The binder, a nanobody, covers a broad face of its target, a DUF3805 domain-containing protein. The middle of that face is β-strand surface with exposed aromatic and aliphatic side chains. Around it lie a loop rich in acidic residues, a second loop carrying a tryptophan and a proline, and a helix with a tyrosine and a glutamate. A good partner therefore has to offer grease in some places and charge in others.

Every structure and every outcome here is computed: a structure prediction model scores the interface before and after each edit, and nothing is measured. Whether any of these designs really binds is unknown.

Target sequence: MNNYISRGGWFSFTLANGWTEYDDADDSTYAFWNEAEESWTGNFRITAFQWPNVTDPIVDKASEYITTEVLENTDAQKIILGEYDCAHYKKEFEQEGDHQVIYYWMTGKQNDIFICTFSIDKKQEAMPINARELTSVQNMIASIKII
Starting nanobody sequence: QVQLQESGGGLVQAGGSLTLSCAVSGLYFLLKVMGWFRQAPGKEREFVAAIRLSDGSTYYTDSVKGRFTISRDNAKNTVFLQMNSLKPEDTAVYYCAARRVFIEGALRSAEVIDYWGQGTQVTVSS

In silico complex, binder last:
Amino acid sequence: MNNYISRGGWFSFTLANGWTEYDDADDSTYAFWNEAEESWTGNFRITAFQWPNVTDPIVDKASEYITTEVLENTDAQKIILGEYDCAHYKKEFEQEGDHQVIYYWMTGKQNDIFICTFSIDKKQEAMPINARELTSVQNMIASIKII
Amino acid sequence: QVQLQESGGGLVQAGGSLTLSCAVSGLYFLLKVMGWFRQAPGKEREFVAAIRLSDGSTYYTDSVKGRFTISRDNAKNTVFLQMNSLKPEDTAVYYCAARRVFIEGALRSAEVIDYWGQGTQVTVSS
């Protein structure tokens, strides 16, 4: 487990062993995959935002965002990962022979928002490897710290 | 947390042109991809075009390549669809669509769209 410091230096998390970063061509997105496995087991992405132009200092923007996510996504559940409340749900798509499941965790604290996703091949959803990968992903999300 | 408002639809003769606009209100900074889908009567909603907001990369369904151009103005939180050489087959309700994440295999999928506009009618007469 390695301490990963964001490119802008404003947050960190514990990167799980065997996971490696790749370039997702977006400065606000941090993308990872488990290179220690023989085949692709999915892509983990953290997209990190700091809320611009805060005009009401008593309003917790992250809490408002998470609450709205749960209201707008009827299948969403509110879960807790470490000290983070998360709106958590999944979606599926099938496109040109590609069938994927996307897990979402929408989370944050105060003015800092993290949109986290883990996308996998649908065939992996029921396999034991997926339970292990989901544990690793959720541990990484739980370890997010604002510096 | 995002609202999308289309404009620019209408009636046009075959061979003509229209420009659709999609204005975003709310949390534009959360969006990674915007695009257009269309739905003809009795058909399912189909992908037309998308643009990745970070780098401006564009994607089109085959039937519109060379005729339609998607573009963006990030300063105005607006995406455009320039439609040229219109055919009667282009008649549909056109929907603006937006996503908060870029996932390469999902670009054409309606299932993973986070926000939809209400749609604007485009009718191409022969």
């Amino acid at each position: 487990m390695n301490n990963y410091i964001s490119r802008g230096g404003w947050f960190s998390f514990t990167l799980a062993n065997g996971w490696t970063e790749y370039d997702d061509a977006d400065d606000s997105t941090y993308a990872f995959w488990n290179e220690a496995e023989e085949s692709w087991t999915g892509n983990f992405r953290i997209t990190a935002f700091q809320w611009p132009n805060v005009t009401d200092p008593i309003v917790d923007k992250a809490s408002e965002y998470i609450t709205t996510e749960v209201l707008e996504n009827t299948d969403a559940q509110k879960i807790i990962l470490g000290e983070y409340d998360c709106a958590h749900y999944k979606k599926e798509f099938e496109q040109e022979g590609d069938h994927q499941v996307i897990y979402y965790w929408m989370t944050g604290k105060q003015n800092d928002i993290f949109i986290c996703t883990f996308s996998i091949d649908k065939k992996q959803e029921a396999m034991p490897i997926n339970a292990r990968e989901l544990t690793s992903v959720q541990n990484m999300i739980a370890s997010i710290k604002i510096i | 947390q995002v609202q999308l408002q289309e404009s620019g639809g209408g009636l046009v003769q075959a061979g003509g042109s229209l420009t659709l606009s999609c204005a975003v209100s709310g949390l534009y900074f959360l969006l990674k991809v915007m695009g257009w889908f269309r739905q003809a009567p009795g058909k399912e909603r189909e992908f037309v075009a998308a643009i990745r907001l970070s780098d401006g990369s564009t994607y089109y369904t085959d039937s519109v390549k060379g005729r339609f151009t998607i573009s963006r103005d990030n300063a105005k939180n607006t995406v455009f669809l320039q439609m040229n050489s219109l055919k009667p087959e282009d008649t549909a309700v056109y929907y603006c669509a937006a996503r908060r994440v870029f996932i390469e295999g999902a670009l054409r999928s309606a299932e993973v769209i986070d926000y939809w506009g209400q749609g604007t009618q485009v009718t191409v007469s022969s």

Residues are numbered sequentially along each chain. In the starting model, F29 and L30 of the binder's CDR1 loop rest against the target's F49, with F29 also reaching W51 and P52. Nearby, K32 pairs with the target's D26. The long CDR3 loop does much of the rest: R100 forms a salt bridge (a contact between opposite charges) with E69 on the helix, V101 and I103 meet the strands, A106, S109 and V112 gather around F93, and D114 pairs with K91. Each edit below is made on the running best, and is carried forward only if it is predicted to improve on it.

## Round 1: D114P

Outcome of D114P: it is predicted to destabilize the complex with the target, by a large margin. The running best remains the starting design. D114 sits near the end of CDR3, where its negative charge pairs with the target's K91. P114 has no charge to offer that lysine, which may be part of the problem. The model does not settle on a trustworthy pose for the variant, so its new contacts cannot be read.

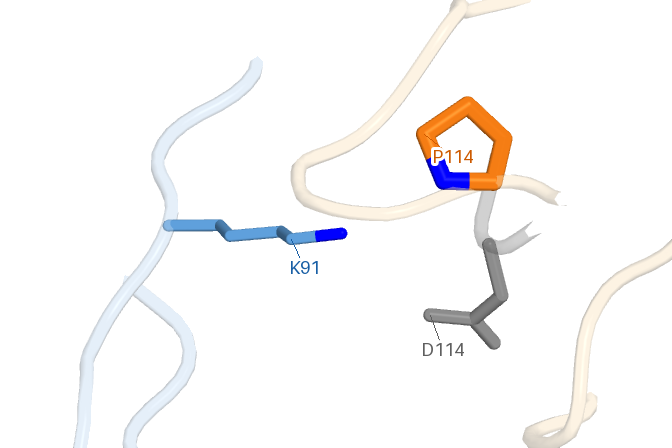
D114P near the target's K91, with the variant laid onto the earlier design's pose; the old side chain is gray, the new one orange and the target's residue blue. Each close-up shows one of several predicted models, with close polar atoms joined by dashes; some don't hold up in repeat predictions, and the text doesn't count them.

## Round 2: E104P

Entry E104P, effect: predicted to be plainly favorable for binding. The edit is carried forward. E104, in the middle of CDR3, has no steady contact with the target, and P104 only grazes D24 and R45. The clearer changes are in its neighbors: the binder's R52 now forms a salt bridge with D26, R100 reaches M106, and K32 trades its contact with D26 for one with T47. Proline is rigid, so it may help hold the loop in a useful shape, but the contacts alone cannot confirm that.

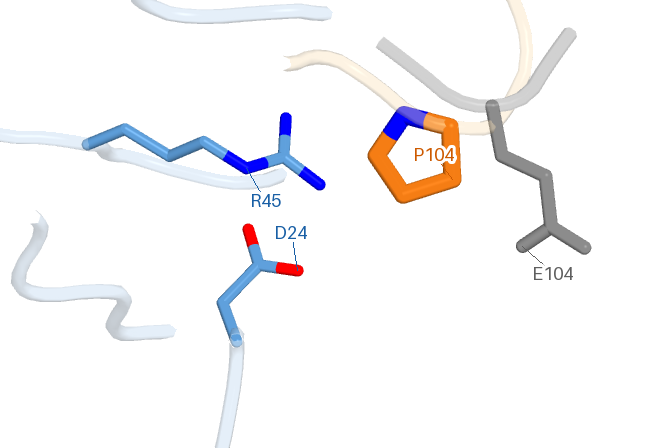
E104P beside the target's D24 and R45.

## Round 3: F102R and G105Y

Note re F102R with G105Y: together they are expected to weaken affinity for the target severely. Neither is kept. In the running best, both CDR3 positions touch the target only lightly, F102 near D24 and R45, G105 near F93 and Q95. The variant has no reliable pose, so the contacts don't explain the result. One possibility is that two bulky side chains are too much for this stretch of loop, but nothing here separates one edit from the other.

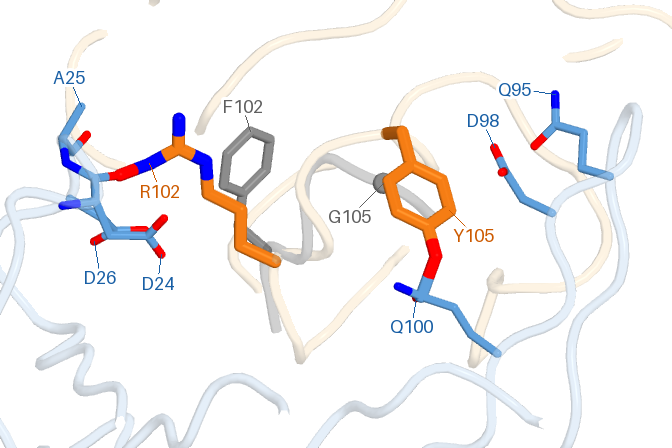
G105Y and F102R, with the target's D24, A25, D26, Q95, D98 and Q100.

## Round 4: S109A

Basically, S109A pushes predicted binding upward, and plainly so. It joins the running best. S109 lies in CDR3 against the target's F93, and its backbone also hydrogen-bonds to Q95. A109 keeps the contact with F93 but loses that backbone bond, while F29 picks up a contact with Q50. A likely reason is that a small nonpolar side chain suits the aromatic ring of F93 better than a polar hydroxyl does.

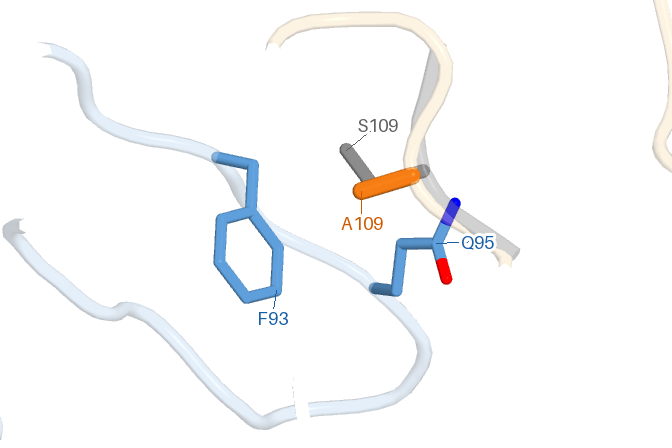
S109A facing the target's F93 and Q95.

## Round 5: K32Q

If K32Q is engineered into this binder, the target is predicted to find it a much looser partner. The lysine stays. K32, in CDR1, hydrogen-bonds to the target's S28 and lies along T47 and F49. Q32 keeps the bond to S28 but loses both of the other contacts, and L27, F29 and R100 each lose one too. Glutamine is shorter and uncharged, so it probably covers less of this surface and suits the nearby acidic loop less well.

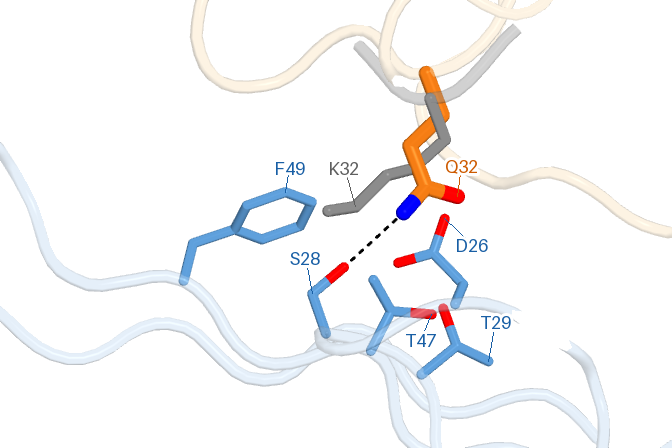
K32Q among the target's D26, S28, T29, T47 and F49.

## Round 6: V101Y and R108L

Binding-wise, the variant carrying V101Y and R108L is predicted to be badly impaired. The running best is unchanged. V101 is a CDR3 side chain set against the target's I115, while R108 just brushes Q95. With no dependable pose for the pair, their new contacts are unknown. Tyrosine is much larger than valine and may not fit where V101 sits, though R108L could share the blame.

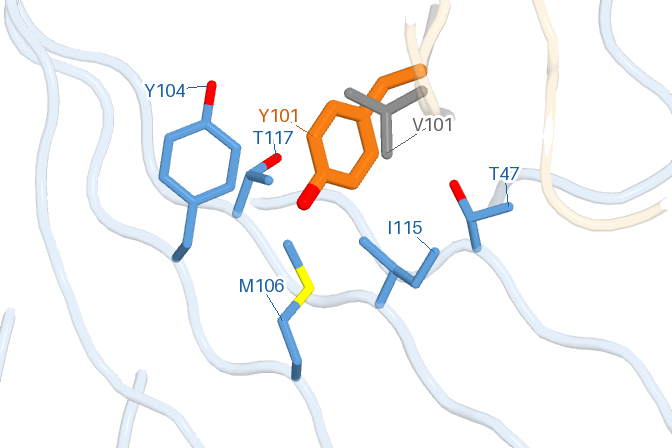
V101Y near the target's T47, Y104, M106, I115 and T117.

## Round 7: F29M

Outcome of F29M: it is predicted to destabilize the complex with the target, plainly though not drastically. F29 is retained. This CDR1 phenylalanine touches F49, Q50, W51 and P52. M29 holds on to F49 and P52 only, and L27 and L30 both lose their contact with Y65. There are gains elsewhere, including a hydrogen bond from S54 to the backbone of A25, but they do not make up the difference. Methionine is greasy but not aromatic, so it may be a poorer match for this aromatic patch.

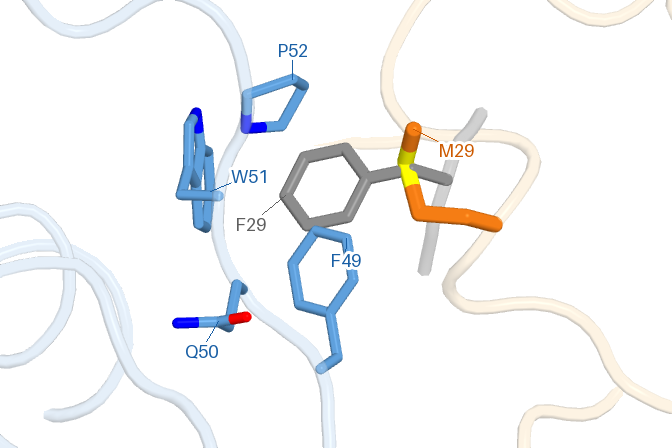
F29M against the target's F49, Q50, W51 and P52.

## Round 8: V101P

Entry V101P, effect: predicted to be strongly unfavorable for binding. The valine stays in the running best. This is a single edit, so the loss belongs to position 101 itself. V101 rests on I115, and the proline variant yields no pose worth interpreting. Proline restricts the backbone, and the loop may not tolerate that here, even though it accepts proline at 104.

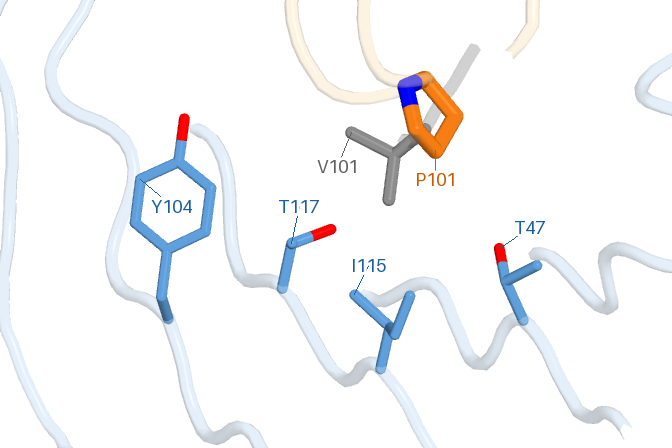
V101P with the target's T47, Y104, I115 and T117.

## Round 9: I103E and R108Q

Note re I103E with R108Q: the pair is predicted to weaken affinity for the target, a plain loss. Neither is adopted. I103, in CDR3, sits against R45, I102 and T117. E103 gains a salt bridge with R45 and a hydrogen bond to S119, but gives up T117. Q108 also gains, with hydrogen bonds to Q95 and E96. More polar contacts, then, do not guarantee a better score. Burying a charge beside I102 may cost more than the salt bridge returns, but the two edits are not separated.

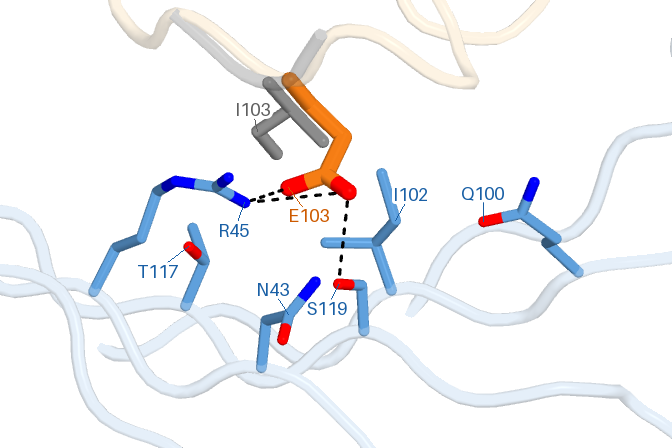
I103E amid the target's N43, R45, Q100, I102, T117 and S119.

## Round 10: R100L

Basically, R100L pushes predicted binding downward, and far. The arginine is kept. R100 is the CDR3 residue that reaches the helix, with a salt bridge to E69, hydrogen bonds to Y65 and Y89, and contacts with M106 and I115. In the variant the binder adopts a different pose, and L100 ends up against F49, W51 and P52. Leucine cannot pair with E69, so the original placement probably loses one of its anchors.

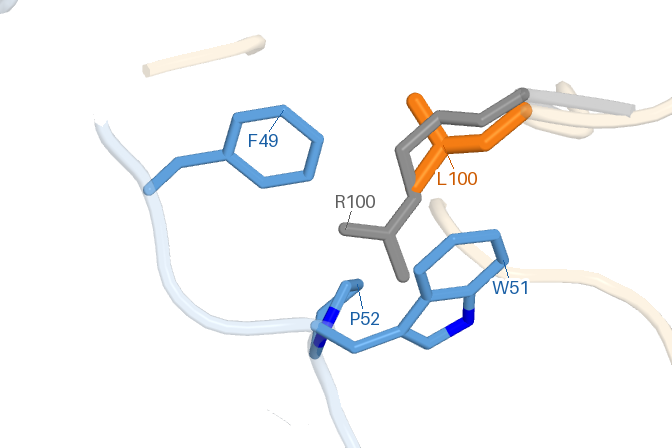
R100L by the target's F49, W51 and P52, with the old binder laid onto the new pose.

## Round 11: R99N and G105R

If R99N and G105R are engineered into this binder, the target is predicted to find it a plainly tighter partner. Both edits are carried forward. Position 99 has no steady contact with the target before or after. At 105, the glycine only skims F93, whereas R105 lies against Q100. R100 loses its contact with M106. The new arginine contact may help, but no variant tests either edit alone, so the credit stays with the pair.

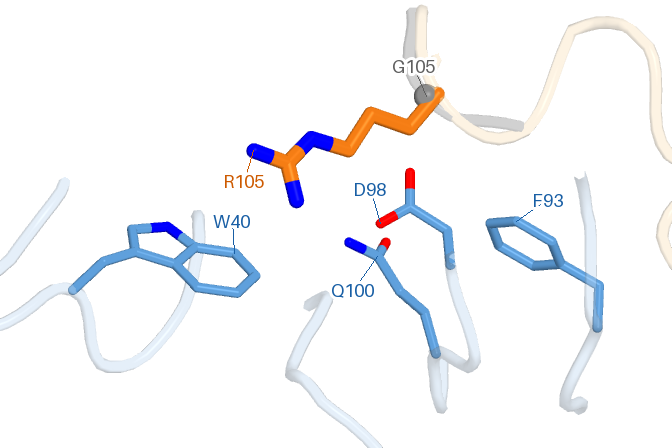
G105R near the target's W40, F93, D98 and Q100.

## Round 12: F29W

Binding-wise, the F29W variant is predicted to be about unchanged. With no improvement to bank, the running best keeps F29. The contacts agree: W29 touches F49, Q50, W51 and P52, just as the phenylalanine does. The likely reading is that this patch accepts either flat aromatic side chain, and that the extra size of tryptophan buys nothing.

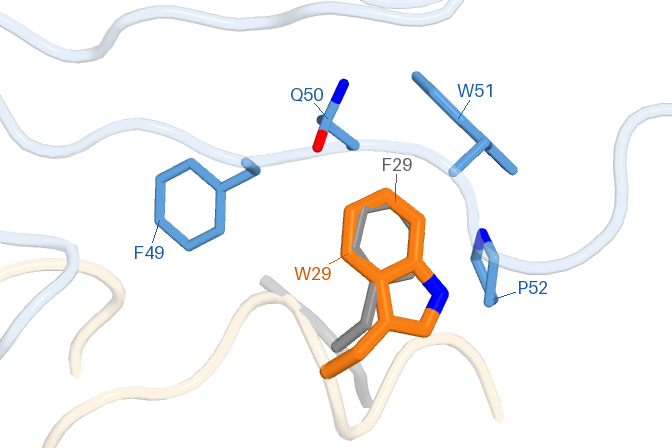
F29W over the target's F49, Q50, W51 and P52.

## Round 13: S54T and A106V

Outcome of S54T with A106V: the two are predicted to destabilize the complex with the target, a plain loss. Both are dropped. S54, in CDR2, hydrogen-bonds to D26; T54 stays next to D26 without that bond. In CDR3, V106 keeps A106's contact with F93 and adds I102. The lost hydrogen bond may explain the drop, but the larger side chain at 106 could also contribute.

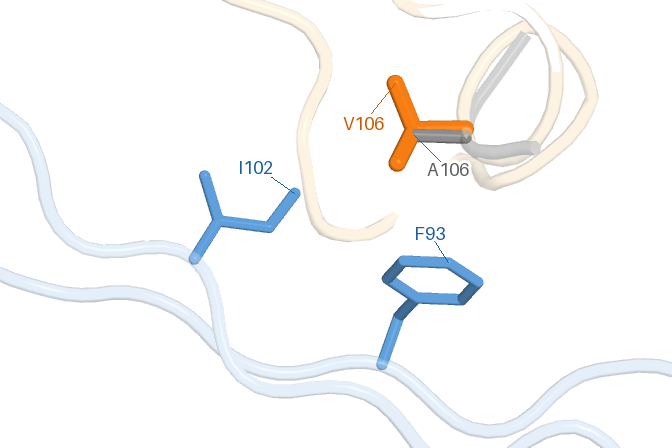
A106V beside the target's F93 and I102.

## Round 14: F29Y and V112Y

Entry F29Y with V112Y, effect: predicted to be highly unfavorable for binding. The running best does not change. Y29 retains only P52 of F29's four contacts. V112, which sits on K91 and F93, becomes a tyrosine that makes only faint contact with K91, I102 and Y104. R52 loses its salt bridge with D26, although R105 gains one with D121. Tyrosine's polar hydroxyl may sit poorly in these greasy spots, but which edit does more harm is unresolved.

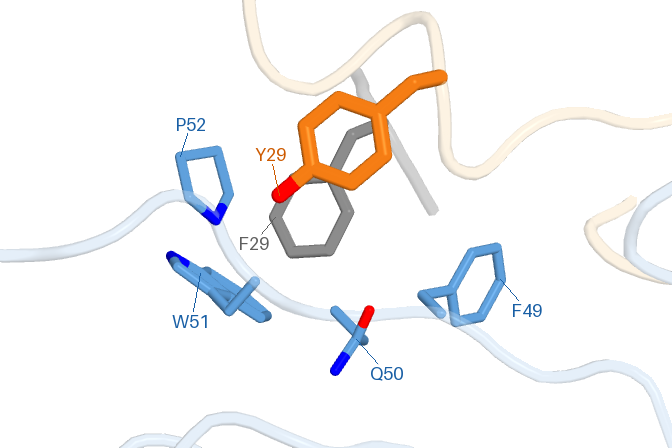
F29Y by the target's F49, Q50, W51 and P52.

## Round 15: R100V

Note re R100V: it is expected to weaken affinity for the target, plainly. R100 stays. V100 still meets I115, but the salt bridge to E69 and the hydrogen bonds to Y65 and Y89 are gone. Here the binder is not reported to shift as it does with leucine, so the comparison is cleaner: valine can supply the greasy contact but not the charge, and that is probably what is missed.

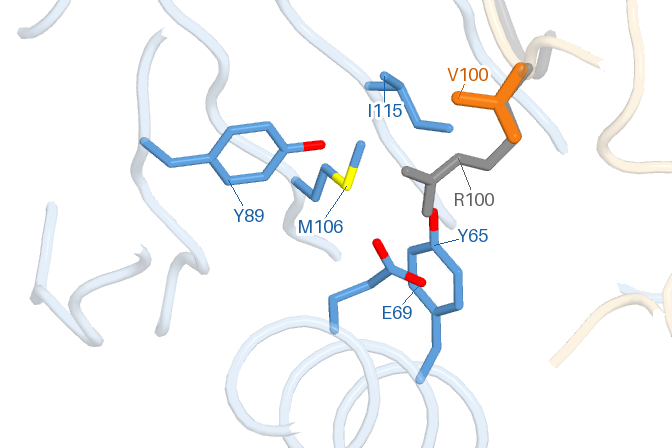
R100V near the target's Y65, E69, Y89, M106 and I115.

## Round 16: F29V and R108N

Basically, F29V with R108N pushes predicted binding downward, by a plain step. Neither enters the running best. V29 reaches only F49, losing Q50, W51 and P52, and K32 loses F49 as well. N108 keeps its place at Q95 and adds a hydrogen bond from its backbone. Valine is small and not aromatic, so the loss at 29 is the likelier cause, though the edits come as a pair.

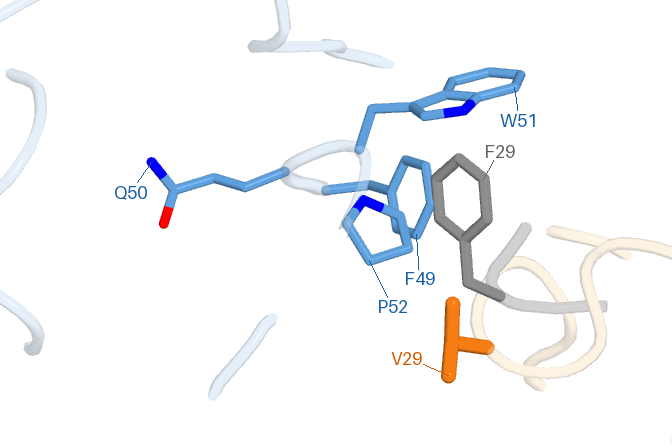
F29V facing the target's F49, Q50, W51 and P52.

## Round 17: V101S and E111K

If V101S and E111K are engineered into this binder, the target is predicted to find it a plainly looser partner. Both are set aside. S101 makes only glancing contact with I115 and T117. E111, in CDR3, lies against F93, while K111 comes loosely near K91, E92 and F93. K32 does regain a salt bridge with D26. Serine is smaller and more polar than valine, and K111 brings a positive charge close to K91; either could account for the loss.

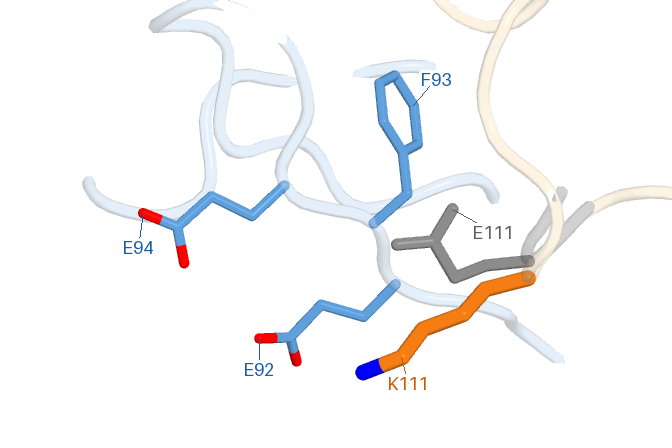
E111K next to the target's E92, F93 and E94.

## Round 18: R108G

Binding-wise, the R108G variant is predicted to be roughly unchanged, so the running best keeps R108. The arginine's contact with Q95 shrinks to almost nothing, while A109 gains a backbone hydrogen bond to the same residue. That exchange may balance out; at the least, the long side chain at 108 seems to contribute little.

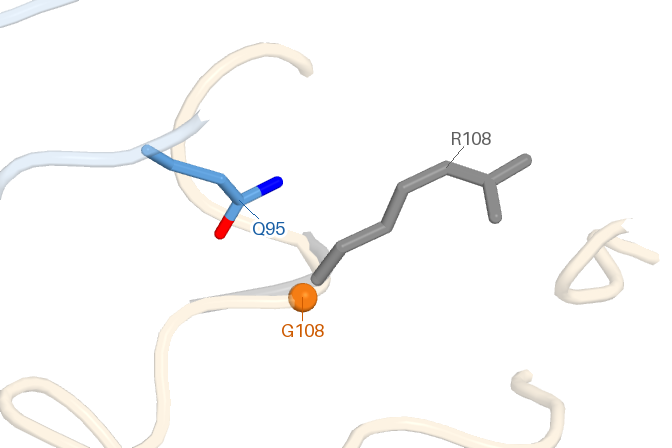
R108G near the target's Q95.

## The final design

The overall best is the design left standing after round 11, which carries E104P, S109A, R99N and G105R. It is predicted to be far better than the starting nanobody, with a confidently modelled interface.

Final nanobody sequence: QVQLQESGGGLVQAGGSLTLSCAVSGLYFLLKVMGWFRQAPGKEREFVAAIRLSDGSTYYTDSVKGRFTISRDNAKNTVFLQMNSLKPEDTAVYYCAANRVFIPRALRAAEVIDYWGQGTQVTVSS

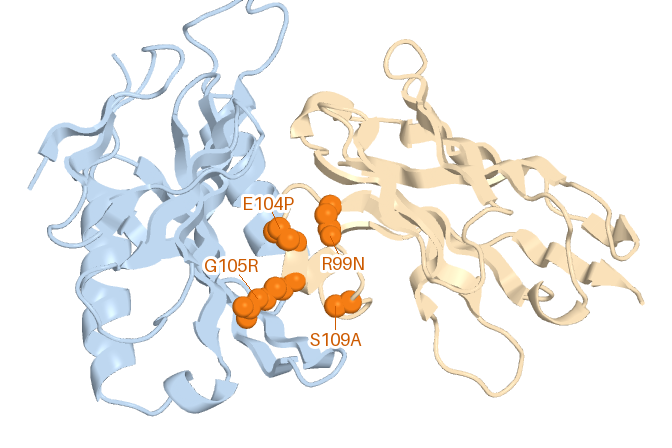
The whole final complex, with the target in pale blue, the binder in pale orange, and the side chains that differ from the start shown as orange spheres.

## What this target wants from a binder

The predictions favor a flat aromatic side chain at position 29, over the target's F49, Q50, W51 and P52. Phenylalanine and tryptophan score alike and methionine is worse; valine and tyrosine also appear in losing variants, though each arrives with a second edit.

They favor a positive charge in two places. R100 answers E69 on the helix, and both greasy replacements lose. K32 serves the surface around S28, T47 and F49, where glutamine falls well short. Near D26, R52 and S54 supply polar contacts that look worth keeping. At the other end of CDR3, D114 provides the negative charge that K91 can pair with.

Between these anchors, the predictions favor modest greasy side chains. V101 against I115 is the best choice tried, and proline there is clearly harmful. I103 beside I102 and T117 also looks worth keeping, though its replacement is tested only in a pair. Around F93, A109 is preferred to serine, while A106, E111 and V112 are best left alone until their edits are tested singly.

Positions with little contact leave more freedom. P104 helps, N99 and R105 help as a pair, and position 108 tolerates glycine. What to avoid is proline at 101 or 114, loss of charge at 100 or 32, and the assumption that a new salt bridge or hydrogen bond will repay the loss of a well-matched greasy contact.